# Substitutions in an antibody Fv against a bacterial glutaredoxin

Target glutaredoxin: MSSVPVLMYSTPSCPYCRMAESLLRSKGVTPEQIRIDRDPQQRQVMTTRSHGRHTVPQIFIGEQHVGGYDDLAALDKKGLLDGLLRGKS

Starting Fv: VH: EVQLVQSGAEVKKPGESLRISCKGSGYNFTGRPLEWVRQMPGKGLEWMGDIRILLDKATYSPSFQGHVTISADKSISTAYLQWSSLKASDTAMYYCARLFFRLNQLKNYWGQGTLVTVSS VL: DIVMTQTPLSLPVTPGEPASISCKSSQSIVDDEFDVNLLTWYLQKPGQSPQLLIYWASTRASGVPDRFSGSGSGTDFTLKISRVEAEDVGVYYCQNRYNGQFTFGQGTKLEIK

Computed backbone of the complex, before any changes:
């Protein structure tokens, strides 16, 4: 099974982060998580990589910036998420 | 390496439609949003909006909402800026640009610009 | 929408002298809990596309000479050039890159006098 790095910026008390993790796990993927609570440097990196978006989660699949949970779920509904997770570029 | 190549200059009349393009190469085209910036003659830079190509989702500055359409065709790695009815005030240089954070460095790439002239 | 106001709009400078440009935002571009300053500076040389100079208010982009420095936080930001050279002529823009609406300042035209 091809595995593409999946990265999620998160905080401990984030319901949408748990929903995003659950969706990814249903596809056999455990995202690598970067905690941003009270870490200005990681918050700054996340916001820069996410084009000014300052909320969690922010999800990256390989080089693709997916966005938050709503964006991840929308890709799955369109049938596009599985291909991204396999590493189609 | 990373390149953004824009379509050529346009001379149009008010009321005509126009679509200009920005072709990206040297990177994963859908992986990063692409932005459009206007510069009216003798004036400063104005952010118009961007498109998250993976999601086919455009965001507009309030000043441009409803006045232009931002779109992309990922099969040919090309983004578009489009007017359904040009005005003389649309005369400007238009740039596409993208932001890329890699190896703990931010880089910003710009197209060469497309001059659009709208005159009676 | 966040308005970015630059002063001065025109900046004639003798070569070798310092230059300073102010950029103020209409509201804080920092997270209440964290000091995140997504303020960016560009130079547009005559006849060219803009080029990145400074990001995160004070971090120089790759290849930018160390005579350029940025500072500031919240609403007040400054770009400084310690000794202006002829190649520094052009228009300098600040840009807010916080919160998804990436507004530019009006620009500051730097000229050699």
């Amino acid at each position: 099974m091809s595995s593409v790095p999946v990265l999620m910026y998160s905080t401990p008390s984030c319901p949408y982060c748990r929903m995003a993790e659950s969706l990814l796990r249903s596809k056999g993927v455990t995202p690598e998580q970067i905690r941003i609570d009270r870490d200005p440097q990681q918050r700054q990196v996340m916001t820069t990589r996410s084009h000014g978006r300052h909320t969690v989660p922010q999800i990256f699949i390989g080089e693709q910036h997916v966005g938050g949970y709503d964006d991840l779920a929308a890709l799955d509904k369109k049938g596009l998420l599985d291909g991204l997770l396999r590493g189609k570029s | 390496e990373v390149q953004l190549v824009q379509s050529g200059a346009e001379v149009k009349k008010p009321g005509e439609s126009l679509r200009i393009s920005c072709k990206g190469s040297g990177y994963n085209f859908t992986g990063r949003p692409l932005e459009w910036v206007r510069q009216m003659p003798g004036k400063g830079l104005e952010w118009m909006g961007d498109i998250r190509i993976l999601l086919d989702k455009a965001t507009y500055s309030p000043s441009f909402q409803g006045h232009v359409t931002i779109s992309a065709d990922k099969s040919i790695s090309t983004a578009y800026l489009q007017w359904s009815s040009l005005k003389a005030s649309d005369t400007a240089m238009y740039y596409c640009a993208r932001l890329f954070f890699r190896l703990n460095q931010l880089k910003n790439y710009w197209g060469q610009g497309t001059l659009v002239t709208v005159s009676s | 929408d966040i308005v970015m106001t630059q002063t001065p709009l025109s900046l004639p400078v003798t070569p070798g002298e310092p230059a300073s440009i102010s950029c103020k935002s209409s509201q804080s571009i920092v997270d209440d809990e964290f000091d995140v300053n997504l303020l960016t500076w560009y130079l547009q040389k005559p006849g060219q596309s803009p080029q990145l100079l400074i990001y995160w208010a004070s971090t120089r982009a790759s290849g930018v000479p160390d005579r350029f420095s940025g500072s500031g936080s919240g609403t007040d930001f400054t770009l400084k050039i310690s000794r202006v050279e002829a190649e520094d002529v052009g228009v300098y823009y600040c840009q807010n890159r916080y919160n998804g609406q990436f507004t530019f300042g009006q620009g500051t035209k730097l000229e050699i006098k």

Numbering is sequential along each chain. Binder residues carry a VH or VL label, and all others belong to the target. Structures and binding changes alike are computed, with nothing measured at the bench.

The site runs from the target helix bearing P40 to R49, through the H51–H54 loop, to E63, the Q64–G67 strand and helical residues D71, L75 and L84. At the start, CDR-H1 hydrogen-bonds to the strand, CDR-H2 reaches D71 and the leucines, and CDR-L3 meets the loop. CDR-H3, CDR-L1 and CDR-L2 cover the P40–R49 helix.

## Round 1: VH G31L

With VH G31L, the Fv is predicted to bind far more weakly than the starting design. The glycine backbone hydrogen-bonds to target Q64 and to the backbone of H65, while the leucine variant has no reliable placement. This close approach probably needs glycine's small size or conformational freedom.

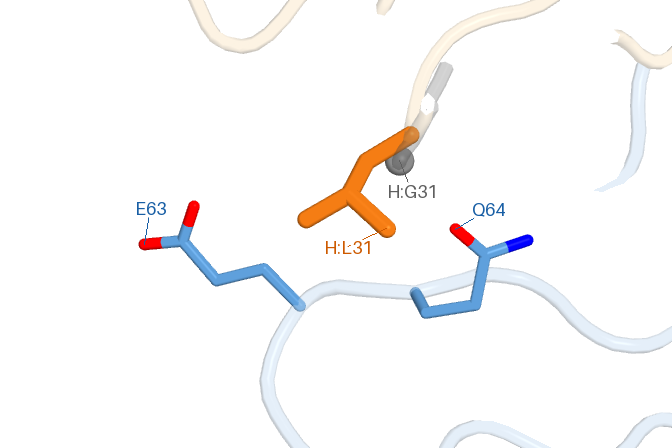
VH G31L near target E63 and Q64, with the old side chain gray, the new one orange and target residues blue. Only one of the repeated predictions is pictured each time, with dashes for its possible hydrogen bonds; the text follows the consensus of the predictions, so the two can differ.

## Round 2: VL R97S

Binding-wise, the VL R97S variant is predicted to be impaired. The CDR-L3 arginine only grazes target H51 and G52, and the serine variant's pose is uncertain. So little contact does not explain the loss, though the long side chain may support its own loop.

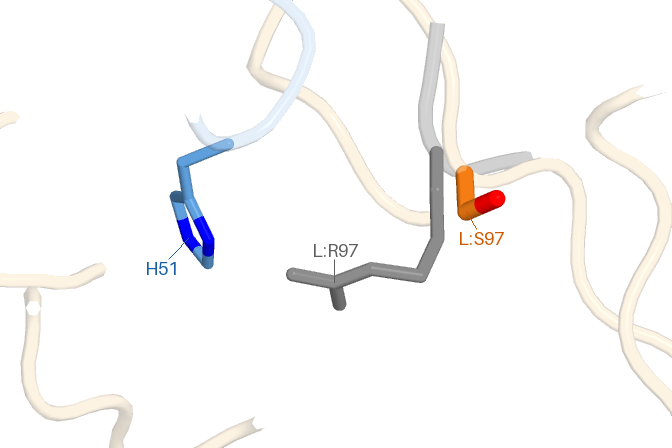
VL R97S near target H51.

## Round 3: VH R52K

The VH R52K variant looks, in the model, like a much worse binder than the running best. Despite lying near the like charge of target R53, this CDR-H2 arginine forms a salt bridge with D71 and a hydrogen bond to the V66 backbone. Lysine yields no dependable pose. It keeps the charge, but may be unable to serve both partners as the branched guanidinium does.

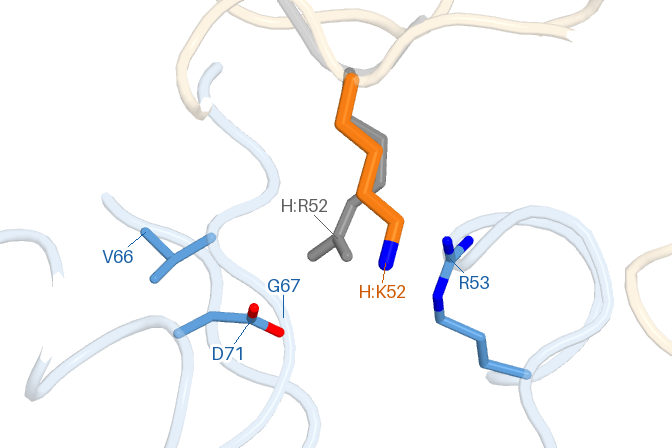
VH R52K laid onto the earlier design's pose, with target R53, V66, G67 and D71.

## Round 4: VH T30S

VH T30S is expected to weaken binding. The CDR-H1 threonine hydrogen-bonds to target Q64. Serine retains a hydroxyl, but the complex is too uncertain to tell whether the bond survives. Threonine's methyl may help hold that hydroxyl in position.

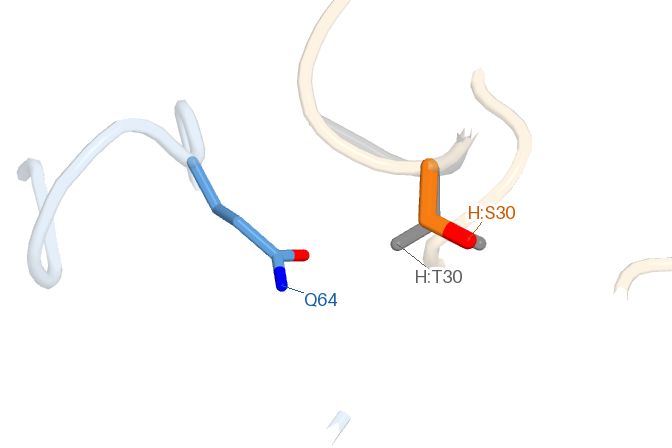
VH T30S beside target Q64.

## Round 5: VL G100D/F102T

The thing to know about VL G100D/F102T is that it greatly weakens the predicted interaction. In CDR-L3, VL G100 brushes target G52, and VL F102 rests against H51 and G52. The variant cannot be placed with confidence. Crowding by aspartate or loss of the ring could be responsible, and this round cannot separate them.

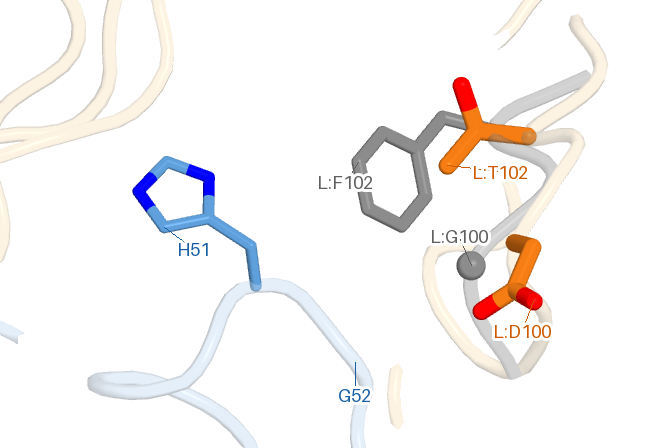
VL G100D/F102T laid onto the earlier design's pose, with target H51 and G52.

## Round 6: VH L106N, VL R97Y

Swap in VH L106N and VL R97Y, and the Fv ends up a far weaker predicted binder. VH L106 in CDR-H3 only skims target T48, VL R97 is similarly marginal at H51 and G52, and no trustworthy pose emerges. Both variants that replace VL R97 fare poorly, which fits a supporting role, although the leucine change may contribute here.

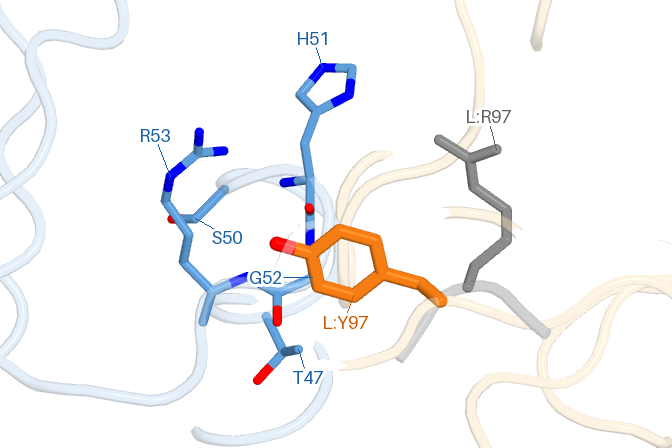
VL R97Y laid onto the earlier design's pose, with target T47, S50, H51, G52 and R53.

## Round 7: VH L55K

The VH L55K variant is computed to bind more weakly than the running best. The CDR-H2 leucine lies against target D71 and L75, whereas lysine's contacts are unresolved. A charge near D71 might seem attractive, but VH R52 and VH K57 already pair with it, and L75 probably suits a nonpolar neighbor.

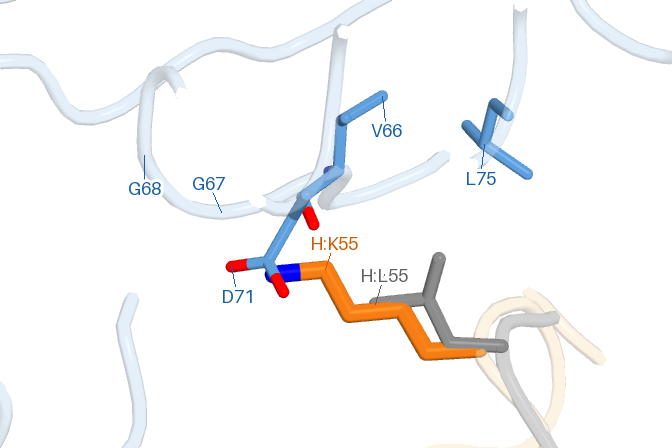
VH L55K laid onto the earlier design's pose, with target V66, G67, G68, D71 and L75.

## Round 8: VL F34Q

Predicted binding is greatly improved in the VL F34Q variant. The CDR-L1 phenylalanine lies across target D37, R38, D39, P40 and R43, while glutamine makes no lasting contact. Its neighbors engage instead: VL D35 meets P40 and forms a salt bridge with R43, and VL V36 reaches T47. VL D31 loses its own bridge to R43.

The ring may have been a poor match for this highly charged patch, keeping the loop from settling. The variant becomes the running best.

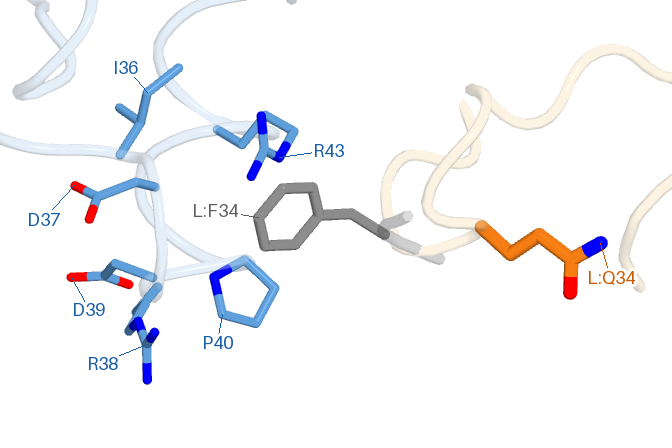
VL F34Q with target I36, D37, R38, D39, P40 and R43.

## Round 9: VH L99S

The VH L99S variant looks like a better binder than the running best in the prediction. Neither residue at this CDR-H3 position touches the target consistently, yet the salt bridge from VL D31 to R43 returns. The effect is presumably indirect, perhaps through loop packing. The substitution is carried forward alongside VL F34Q.

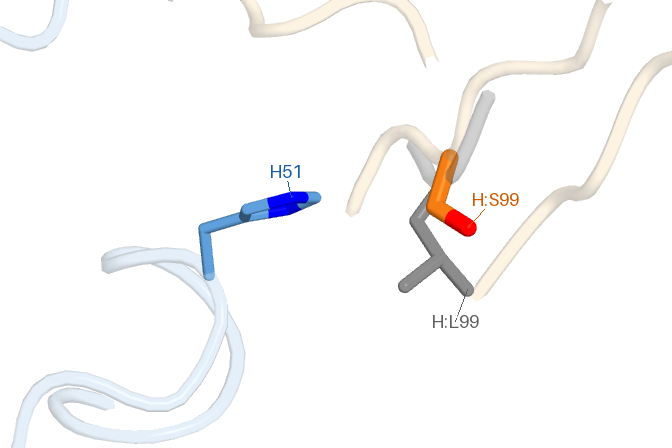
VH L99S with target H51.

## Round 10: VH N28L/R32Q

VH N28L/R32Q is expected to improve binding. In CDR-H1, position 28 trades a hydrogen bond to target Q64 for packing against E63 and Q64. VH R32, which by now hydrogen-bonds to the R49 backbone and leans on that residue, gives way to a glutamine that keeps only the bond.

Leucine may cover the carbon portions of E63 and Q64, and glutamine removes a positive charge beside R49. Neither can be credited alone, and both join the running best.

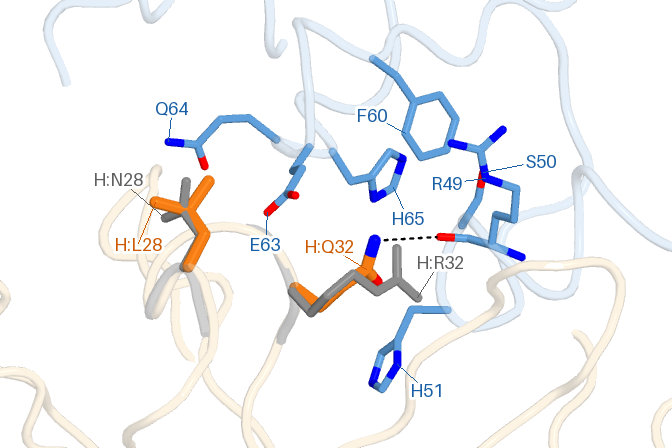
VH N28L/R32Q with target R49, S50, H51, F60, E63, Q64 and H65.

## Round 11: VH L55I/F101E

The main point about VH L55I/F101E is that it sharply weakens the modelled interaction. Isoleucine keeps target L75 but loses D71. In CDR-H3, VH F101 covers V45, T48 and R49, whereas glutamate touches only R49, without a salt bridge.

The VH K57–D71 bridge, the VH Q32–R49 bond and the VL D35–P40 contact also go, while VH R52 gains packing on R53 and VL Q34 on R43. Putting a charge where the ring covered V45 and T48 is a plausible cause, though it is not isolated.

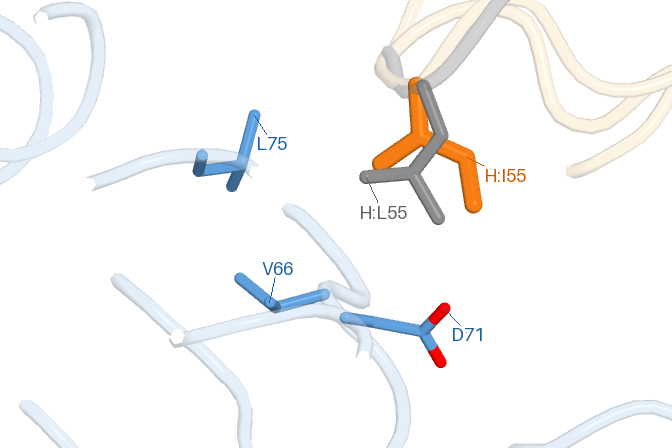
VH L55I with target V66, D71 and L75.

## Round 12: VH L55I, VL F102L

Swap in VH L55I and VL F102L, and the Fv is predicted to bind about as well as the running best, which stays. Isoleucine now touches both target D71 and L75, while VL L102 gives up the ring's contact with H51. VH R52 again packs against R53, and the VH L28–E63, VH Q32–R49 and VH K57–D71 contacts disappear.

Unless the two effects cancel, both substitutions are tolerated. That points toward VH F101E as the main liability in round 11.

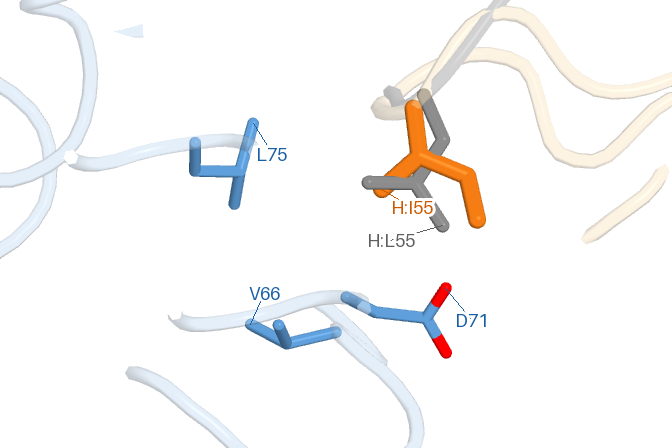
VH L55I beside target V66, D71 and L75.

## Round 13: VL L38M

With VL L38M, predicted binding is about as strong as in the running best. The CDR-L1 leucine touches target T47, and methionine extends to T48 as well. Either nonpolar side chain seems to suit this helix face. The extra contact brings no clear gain, so leucine stays.

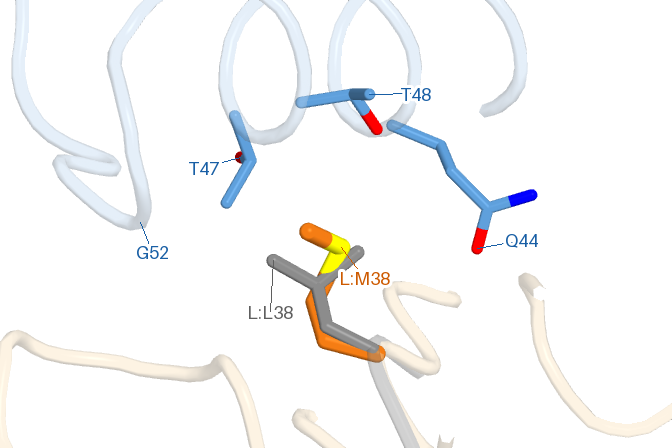
VL L38M with target Q44, T47, T48 and G52.

## Round 14: VH P33I

In predicted binding, the VH P33I variant is severely impaired. Both proline and isoleucine rest against target H51, but VH E35 loses its contact there. The VH L28–E63 and VH Q32–R49 contacts also vanish, and VH R52 packs against R53. Those last three changes appeared without penalty in round 12, so the likelier cause is crowding around H51 or loss of proline's restraint on CDR-H1.

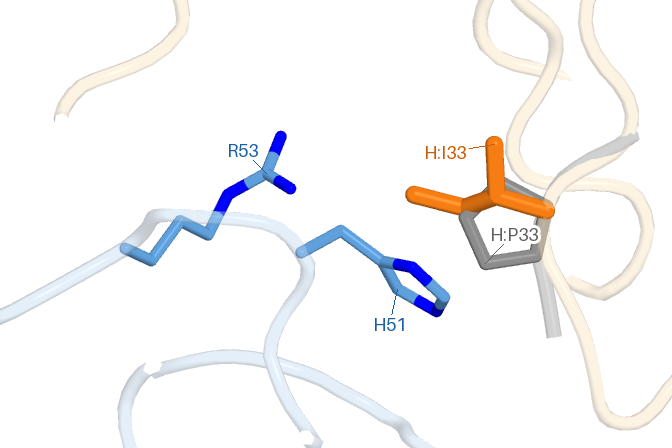
VH P33I with target H51 and R53.

## Round 15: VH L28F

As modelled, the VH L28F variant looks like a worse binder than the running best. Leucine sits against target E63 and Q64, while phenylalanine finds no stable contact. VH L54 also loses Q64, and VH Q32 loses its bond to R49. The rigid ring probably fits this spot less well than leucine, which is retained.

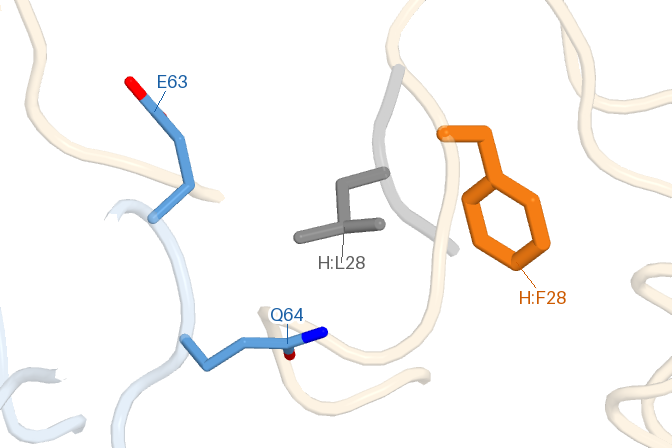
VH L28F with target E63 and Q64.

## Round 16: VL Y98F

VL Y98F is expected to leave binding essentially as is. Both rings pack against target T47 and H54 from CDR-L3, suggesting that the hydroxyl adds little. The running best keeps tyrosine.

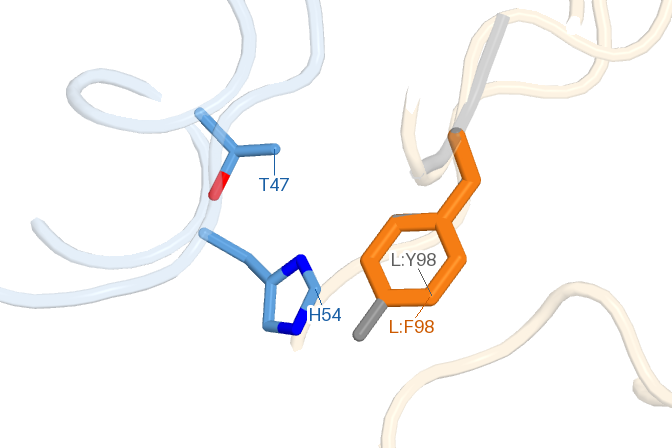
VL Y98F with target T47 and H54.

## The final design

The overall best carries VH N28L/R32Q/L99S and VL F34Q. It has a confidently modelled interface and is predicted to bind far better than the start.

Final Fv: VH: EVQLVQSGAEVKKPGESLRISCKGSGYLFTGQPLEWVRQMPGKGLEWMGDIRILLDKATYSPSFQGHVTISADKSISTAYLQWSSLKASDTAMYYCARSFFRLNQLKNYWGQGTLVTVSS VL: DIVMTQTPLSLPVTPGEPASISCKSSQSIVDDEQDVNLLTWYLQKPGQSPQLLIYWASTRASGVPDRFSGSGSGTDFTLKISRVEAEDVGVYYCQNRYNGQFTFGQGTKLEIK

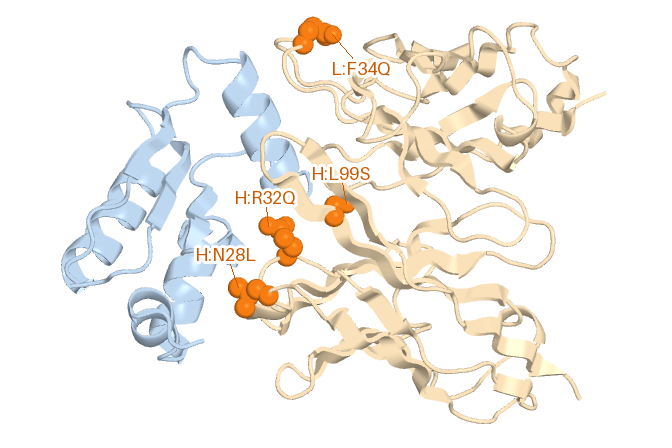
The final complex, with the target pale blue, the binder pale orange and side chains that differ from the start as orange spheres.

## What this target wants from a binder

Along the target's E63–H65 stretch, the predictions favor VH G31 for backbone hydrogen bonds and VH T30 for its bond to Q64. They also favor VH L28 paired with VH Q32, and proline at VH 33 beside H51. Near D71 and L75, they prefer arginine at VH 52 and a branched nonpolar residue at VH 55.

On the P40–R49 helix, the favored design places the rings of VH F101 and VL W56 over V45 and T48, and the acidic VL D31 and VL E33 against R43. Leucine or methionine serves at VL 38. At the H51–H54 loop, VL N99 supplies hydrogen bonds, and either tyrosine or phenylalanine serves at VL 98. Positions with little direct contact matter too, with glutamine preferred at VL 34, serine at VH 99 and arginine at VL 97.

The predictions argue against phenylalanine at VL 34 or VH 28, leucine at VH 31, isoleucine at VH 33, and lysine at VH 52 or 55. Glutamate at VH 101 and aspartate at VL 100 are suspect, though each was tried only in combination.